Designing a minibinder against a PARP-type domain-containing protein

The target is a PARP-type domain-containing protein from Chitinophagaceae, or possibly one domain of it.

Target sequence: MALIFLGQSTCALCGQLLMPGEQVKGLPAISNTIHSLYKYFDCVFHLQCFQNWDKKEEALNLVKEEKQKFKNSEYFKEMAAKYGIPKWLEEDD

Starting binder sequence: NNYVDKDIQDLIDSIKSPKVKAMALKAVKKIEAVEEELWLFDSKKNKYAYLEVEGVTVLVIKDFVTKKSGIKLIMAVIKIIIKANQ

In silico complex, binder last:
């Protein structure tokens, strides 16, 4: 879950502030802490910076892998039993 | 939430001002109250959820809402409240 605090959060690629009204992309946290791309996860990006990133497709594949792990987690089972299965889980990135 | 993470509890306990501590506790309660809304959030309708707690505005980008994500949100909001009242 990526968080934006207006006037404080920066894009993980260009390092510039995320301003109100700008289009943004977030990446979730991943469990593989030793992956070379780990530092770009649990982070926020300008949409254009993310779209122009040469590692974009590798990052999206890691998101897909983490999504499958999350679907099998005990936390997912607990929350799905409590609140139901959310629509965002079935969406393509 | 009676199940407050140890790190959250330690941060709240470190607050010397009773007023600021009360603000932090109110923020925890408010974030816990929107747990279902954050879980069910439909990203096709909105790119992110807006959350305003004790003068802190947070945009939550739709991704995997994990237990760690909830702790991260609460910790970040409390830290901003503390900084704003120093």
């Amino acid at each position: 879950m990526a968080l934006i605090f207006l006037g404080q959060s920066t894009c993980a690629l260009c390092g510039q502030l995320l301003m109100p009204g700008e289009q943004v992309k977030g990446l979730p946290a991943i469990s593989n802490t030793i992956h070379s791309l780990y530092k770009y996860f649990d982070c926020v990006f300008h949409l254009q910076c993310f779209q122009n990133w040469d590692k974009k497709e590798e990052a999206l594949n890691l998101v897909k892998e983490e999504k499958q792990k999350f679907k099998n987690s005990e936390y997912f089972k607990e929350m799905a039993a409590k609140y139901g299965i959310p629509k965002w889980l079935e969406e393509d990135d | 939430n009676n199940y407050v993470d140890k790190d959250i509890q330690d941060l709240i306990d470190s607050i010397k001002s009773p007023k600021v501590k009360a603000m932090a506790l109110k923020a925890v309660k408010k974030i816990e109250a929107v747990e279902e809304e954050l879980w069910l959030f439909d990203s096709k309708k909105n790119k992110y959820a807006y959350l305003e707690v004790e003068g802190v505005t947070v945009l939550v980008i739709k991704d995997f809402v994990t237990k760690k994500s909830g702790i991260k949100l609460i910790m970040a909001v409390i830290k901003i409240i503390i900084k704003a009242n120093q």

Every structure and binding outcome here is a computed prediction, and none comes from an experiment.

Problem: What happens when the starting binder takes Ser43Pro in a loop and Ile80Gln in helix 3?

Solution: The modelled interaction gets stronger. Position 43 trades a hydrogen bond to the target's Glu91 for contact with its Trp88, whose flat ring is a natural partner for proline. Gln80 still touches target Phe5, and its amide adds a hydrogen bond to target Gln8. Either replacement could be responsible, and both enter the parent sequence, the best design so far.

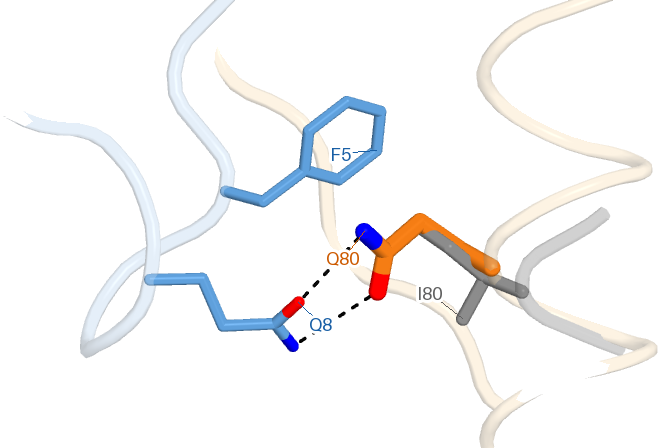
Ile80Gln beside target Phe5 and Gln8, with the old side chain in gray, the new one in orange and target residues in blue. The close-ups each come from a single predicted structure, whose polar contacts are dashed; the description keeps to bonds found in a majority of the models.

Problem: How does the parent sequence respond to Glu36Arg in helix 2 and Ile61Asp in strand 2?

Solution: Predicted binding stays about level, so neither is kept. Arg36 meets target Tyr83 as glutamate did. Asp61 gives up nonpolar contacts with the target's Ala2, Ile4, Val24 and Val44, but a new hydrogen bond to its Gly26 backbone may compensate.

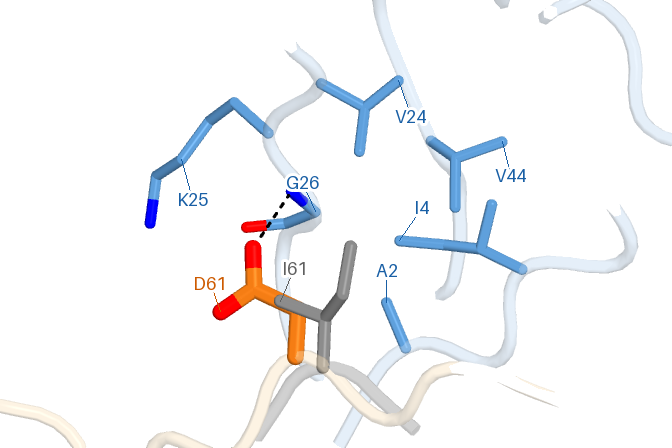
Ile61Asp among target Ala2, Ile4, Val24, Gly26 and Val44.

Problem: What about Tyr50Glu in strand 1 with Lys62Pro in the loop after strand 2?

Solution: This mutant has a much stronger modelled interaction and becomes the parent sequence. The contacts do not explain so large a gain. Position 50 has no steady target contact in either form, and position 62 only grazes target Met1 and Trp88. Proline might stiffen the loop, but its effect is not isolated.

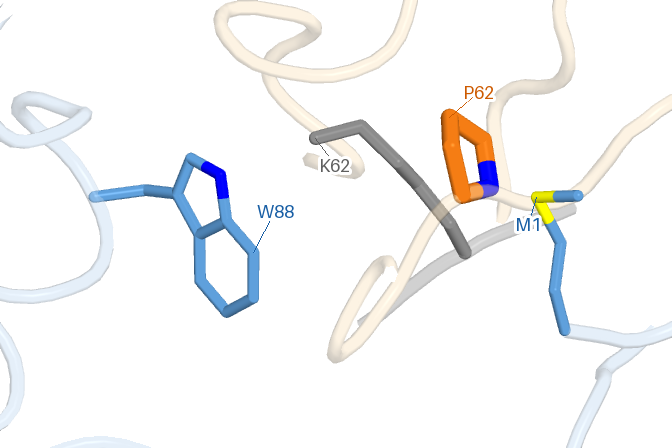
Lys62Pro near target Met1 and Trp88.

Problem: What do Leu40Ser in helix 2 and Leu59Met in strand 2 do?

Solution: They weaken the modelled interaction and are dropped. Met59 preserves leucine's contacts with target Ile4 and Leu6. The smaller Ser40 loses a light touch on target Tyr83, Gly84 and Pro86, and neighbouring Phe41 loses its backbone hydrogen bond to target Trp88. That loosening may matter, though methionine could share the blame.

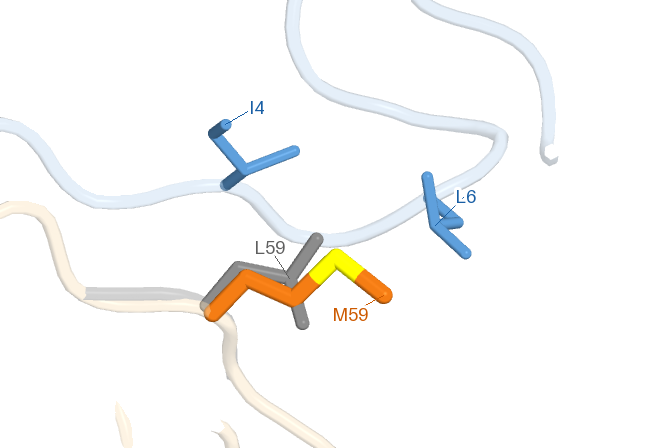
Leu59Met beside target Ile4 and Leu6.

Problem: How does Trp39Leu in helix 2 fare on its own?

Solution: The modelled interaction gets far weaker, so tryptophan stays. Its broad ring lies against the target's Phe70, Phe76, Met79, Ala80, Tyr83 and Pro86 and donates a hydrogen bond to the Gly84 backbone. Leucine reaches only Met79 and Tyr83 and cannot make that bond, probably leaving the pocket underfilled. Binder Glu35 also loses its links to target Lys82 and Tyr83.

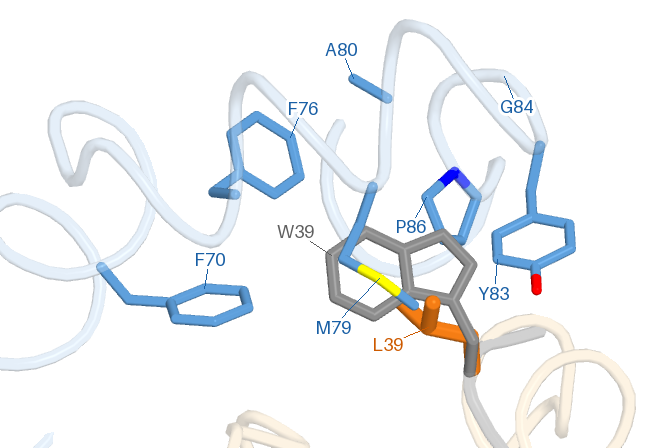
Trp39Leu among target Phe70, Phe76, Met79, Tyr83 and Gly84.

Problem: What follows from Leu59Arg in strand 2?

Solution: The modelled interaction hardly changes, and leucine is retained. Arginine keeps the backbone hydrogen bond to target Ile4 and the contacts with Ile4 and Leu6. Its long hydrocarbon stem plausibly stands in for leucine.

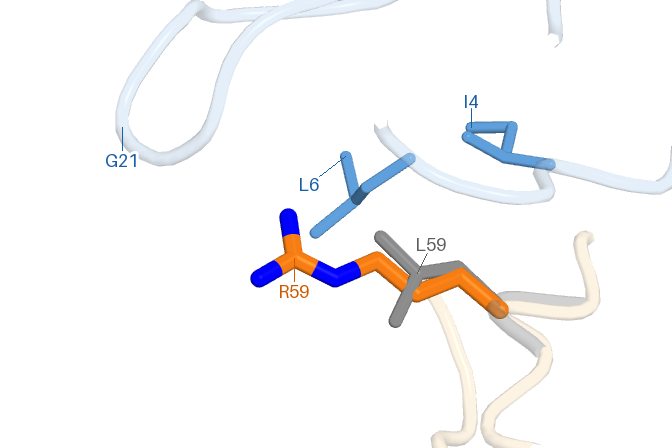
Leu59Arg with target Ile4, Leu6 and Gly21.

Problem: Where do Glu36Leu in helix 2 and Ser69Asn in helix 3 lead?

Solution: The result is a weaker modelled interaction, and both are set aside. Position 36 still rests on target Tyr83, and position 69 on target Met1, so their own contacts explain little. Binder Glu35 no longer nestles against Tyr83, which may contribute.

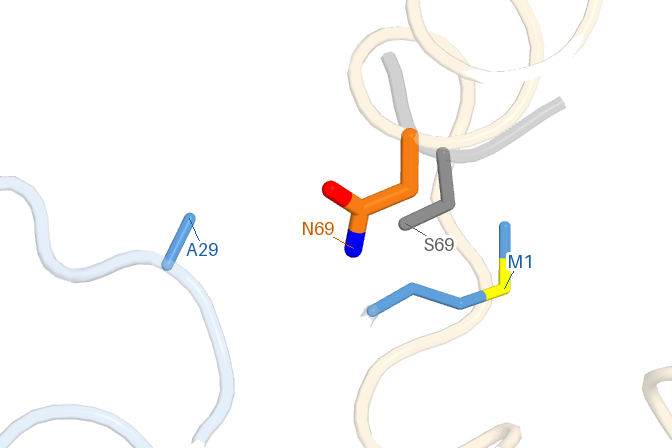
Ser69Asn near target Met1 and Ala29.

Problem: What is the effect of Asn46Phe in a loop with Lys67Leu in helix 3?

Solution: Predicted binding is essentially unchanged, and the parent sequence stands. Phe46 loses asparagine's contact with target Val24 and finds no steady partner. Leu67 touches target Tyr75 as lysine did, suggesting that this contact needs no charge.

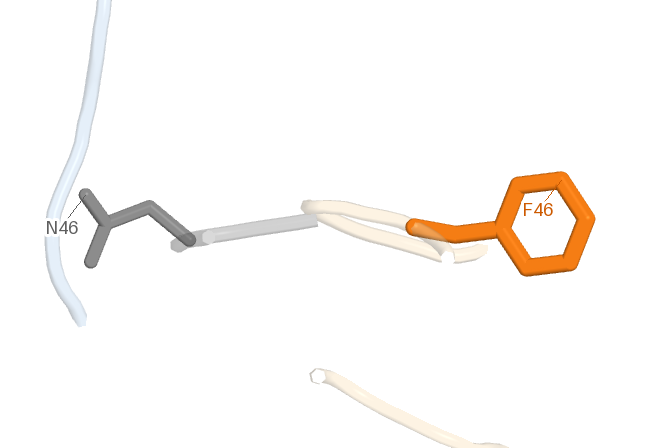
Asn46Phe, with the old binder laid onto the new pose and no target residue close enough to draw.

Problem: How do Glu36Phe in helix 2 and Ile61Val in strand 2 turn out?

Solution: The modelled interaction weakens, so neither carries forward. Phe36 stays against target Tyr83, but neighbouring Glu35 loses its hydrogen bond to that tyrosine and its salt bridge to target Lys82. The shorter Val61 keeps the backbone bond to target Ala2 while losing the close packing there. Either disturbance could be costly.

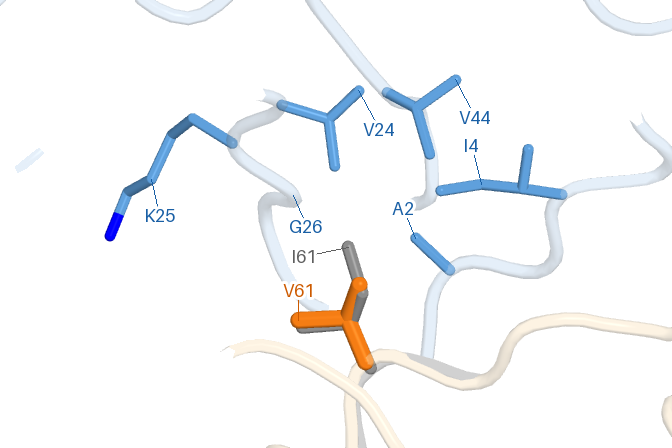
Ile61Val among target Ala2, Ile4, Val24, Gly26 and Val44.

Problem: What comes of Phe64Trp, in the loop before helix 3, together with Gln80Ile in that helix?

Solution: Predicted binding is much weaker, and the mutant is discarded. The bulkier Trp64 holds most of phenylalanine's contacts but loses target Trp88. Ile80 still touches target Phe5, yet has no amide to bond with target Gln8, and binder Lys83 loses its bond there too. The cost cannot be assigned to one replacement.

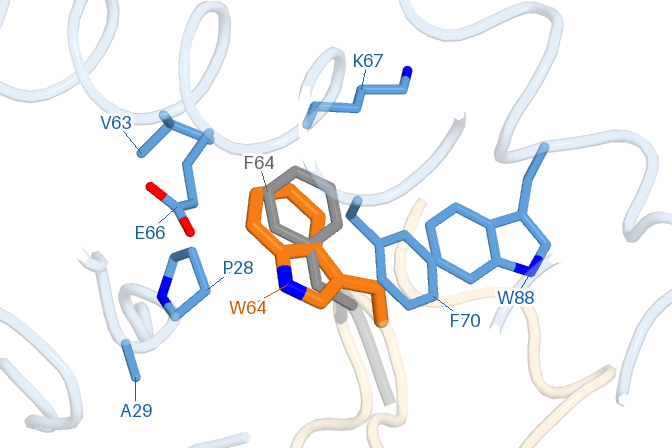
Phe64Trp among target Pro28, Val63, Glu66, Lys67, Phe70 and Trp88.

Problem: What if the binder takes Asn1Glu at its N-terminus and Val58Asn in strand 2?

Solution: The modelled interaction becomes far weaker, and neither is adopted. Position 1 has no steady target contact before or after. Val58 lies against target Phe5, whereas polar Asn58 meets target Leu6, and the backbone bond to target Ile4 passes from binder Leu59 to Val60. The strand appears to slip out of register, a plausible cause of the loss.

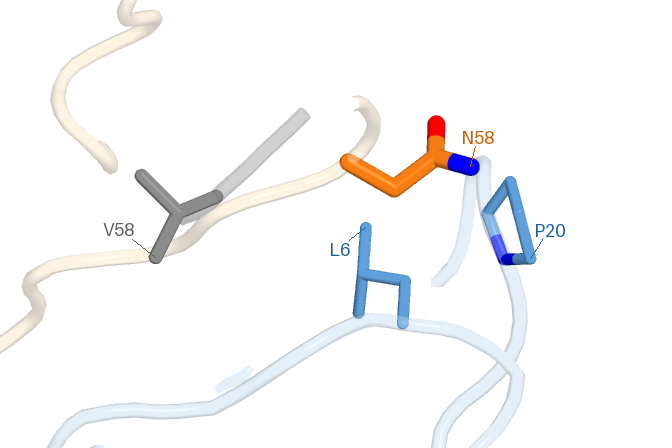
Val58Asn near target Leu6 and Pro20, with the old binder laid onto the new pose.

Problem: What does Gly70Met in helix 3 do alone?

Solution: It strengthens the modelled interaction and joins the parent sequence. Glycine only brushes target Met1, while methionine also lightly reaches target Tyr75. Binder Tyr3 now settles against Tyr75 and hydrogen-bonds to it, so the benefit may be indirect. Methionine also favors a helix more than glycine does.

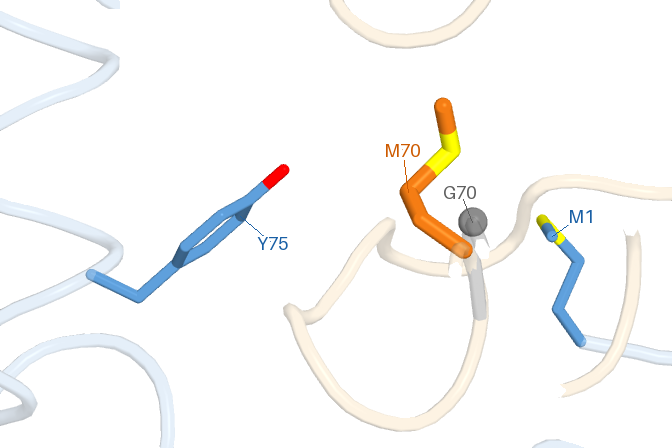
Gly70Met near target Met1 and Tyr75.

Problem: How does a mutant with Glu35Arg in helix 2 and Phe64Val in the loop compare?

Solution: Its modelled interaction is about as strong, and it is not kept. Arg35 gives up the bonds to target Lys82 and Tyr83 but forms one to target Tyr75. The smaller Val64 loses target Glu66. New backbone bonds from binder Leu38 and Trp39 to target Trp88 may help offset the losses.

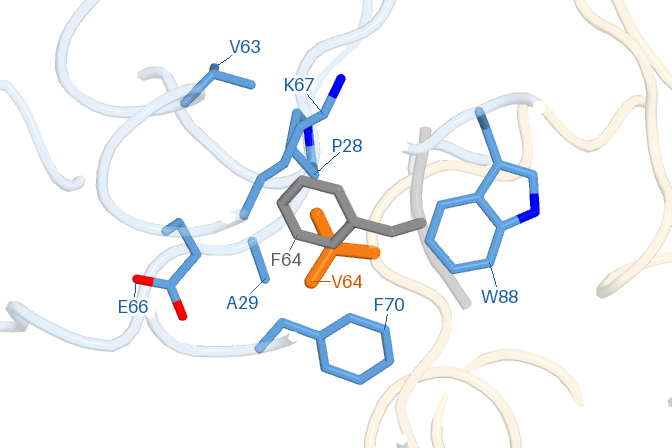
Phe64Val among target Pro28, Glu66, Lys67 and Phe70.

Problem: What about Leu59Asn in strand 2 with the loop replacement Phe64Ala?

Solution: Together they make the modelled interaction weaker, leaving the parent sequence in place. Asn59 holds on to target Ile4 but loses target Leu6. Alanine only skims the target's Met1, Pro28 and Phe70, whereas phenylalanine rests against its Pro28, Glu66, Lys67 and Phe70. Reduced nonpolar contact at either site could be responsible.

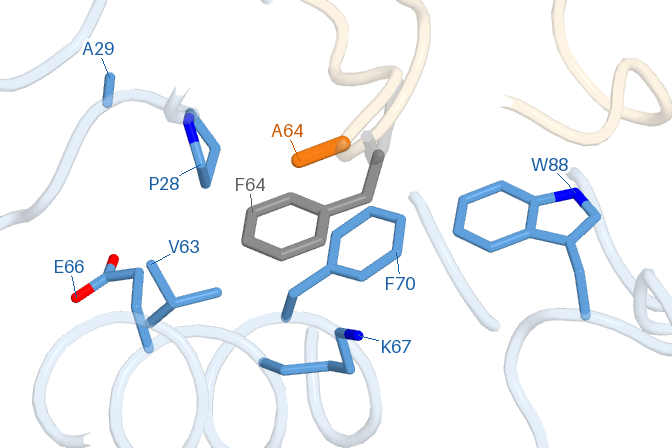
Phe64Ala among target Pro28, Glu66, Lys67 and Phe70.

Problem: How does Phe64Asn alone behave in the same loop?

Solution: Predicted binding holds steady, and the replacement is not retained. Asparagine keeps target Pro28 and Phe70 while losing target Glu66 and Lys67, so an aromatic ring seems dispensable here.

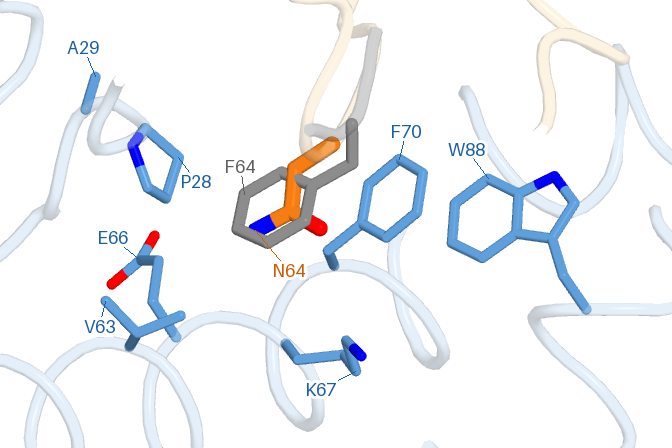
Phe64Asn among target Pro28, Glu66, Lys67 and Phe70.

Problem: What happens with Ile61Leu in strand 2 and Phe64Leu in the following loop?

Solution: The modelled interaction gets stronger, and both are kept. Leu61 adds target Ile4 and Val44 to isoleucine's contacts with target Ala2 and Gly26, while Leu64 preserves phenylalanine's partners. Leucine's different branching may fit better at position 61, though no mutant tests it alone.

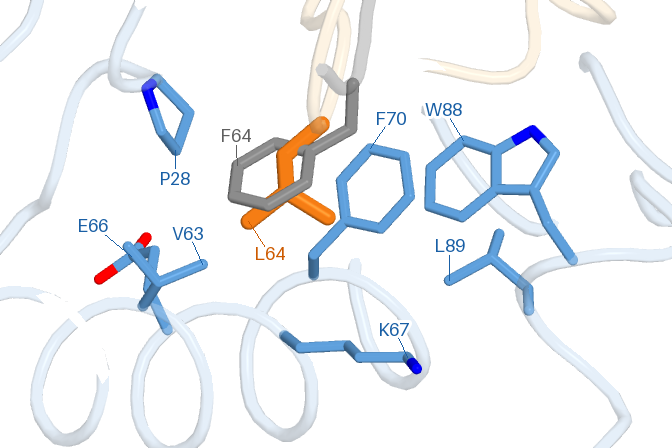
Phe64Leu among target Pro28, Glu66, Lys67 and Phe70.

This last mutant is the best overall, with far stronger predicted binding than the start and a confidently modelled interface. It carries Ser43Pro, Tyr50Glu, Ile61Leu, Lys62Pro, Phe64Leu, Gly70Met and Ile80Gln.

Final binder sequence: NNYVDKDIQDLIDSIKSPKVKAMALKAVKKIEAVEEELWLFDPKKNKYAELEVEGVTVLVLPDLVTKKSMIKLIMAVIKQIIKANQ

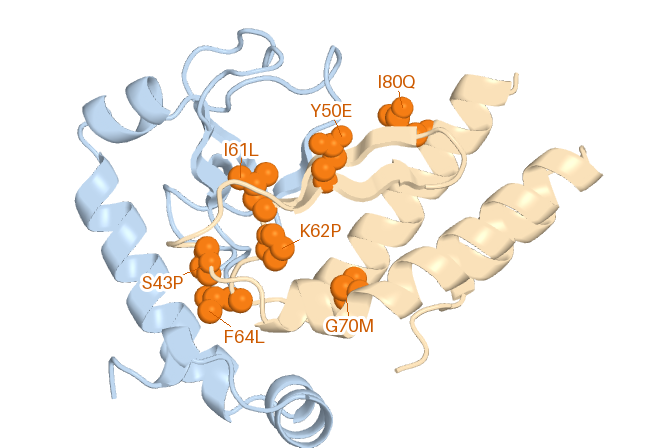
The final complex, with the target in pale blue, the binder in pale orange and side chains that differ from the start as orange spheres.

The predictions favor a binder with tryptophan at position 39, filling the target's pocket around Phe76, Met79 and Tyr83, and a strand whose positions 59 and 61 pair with the backbone of target Ile4 and Ala2. Along that strand they favor nonpolar Val58 against target Phe5, leucine at 61, and leucine at 59, where arginine is tolerated. Position 64 accepts medium-sized side chains that reach target Pro28 and Phe70.

Around this core, the models favor Met70, Pro43 against target Trp88 together with Gln80 bonding to target Gln8, and Glu50 together with Pro62. They argue against shrinking Trp39 to leucine or shifting the strand's register. Tryptophan or alanine at 64, hydrophobic residues at 36 and serine at 40 also look best avoided, although each appears only alongside another replacement.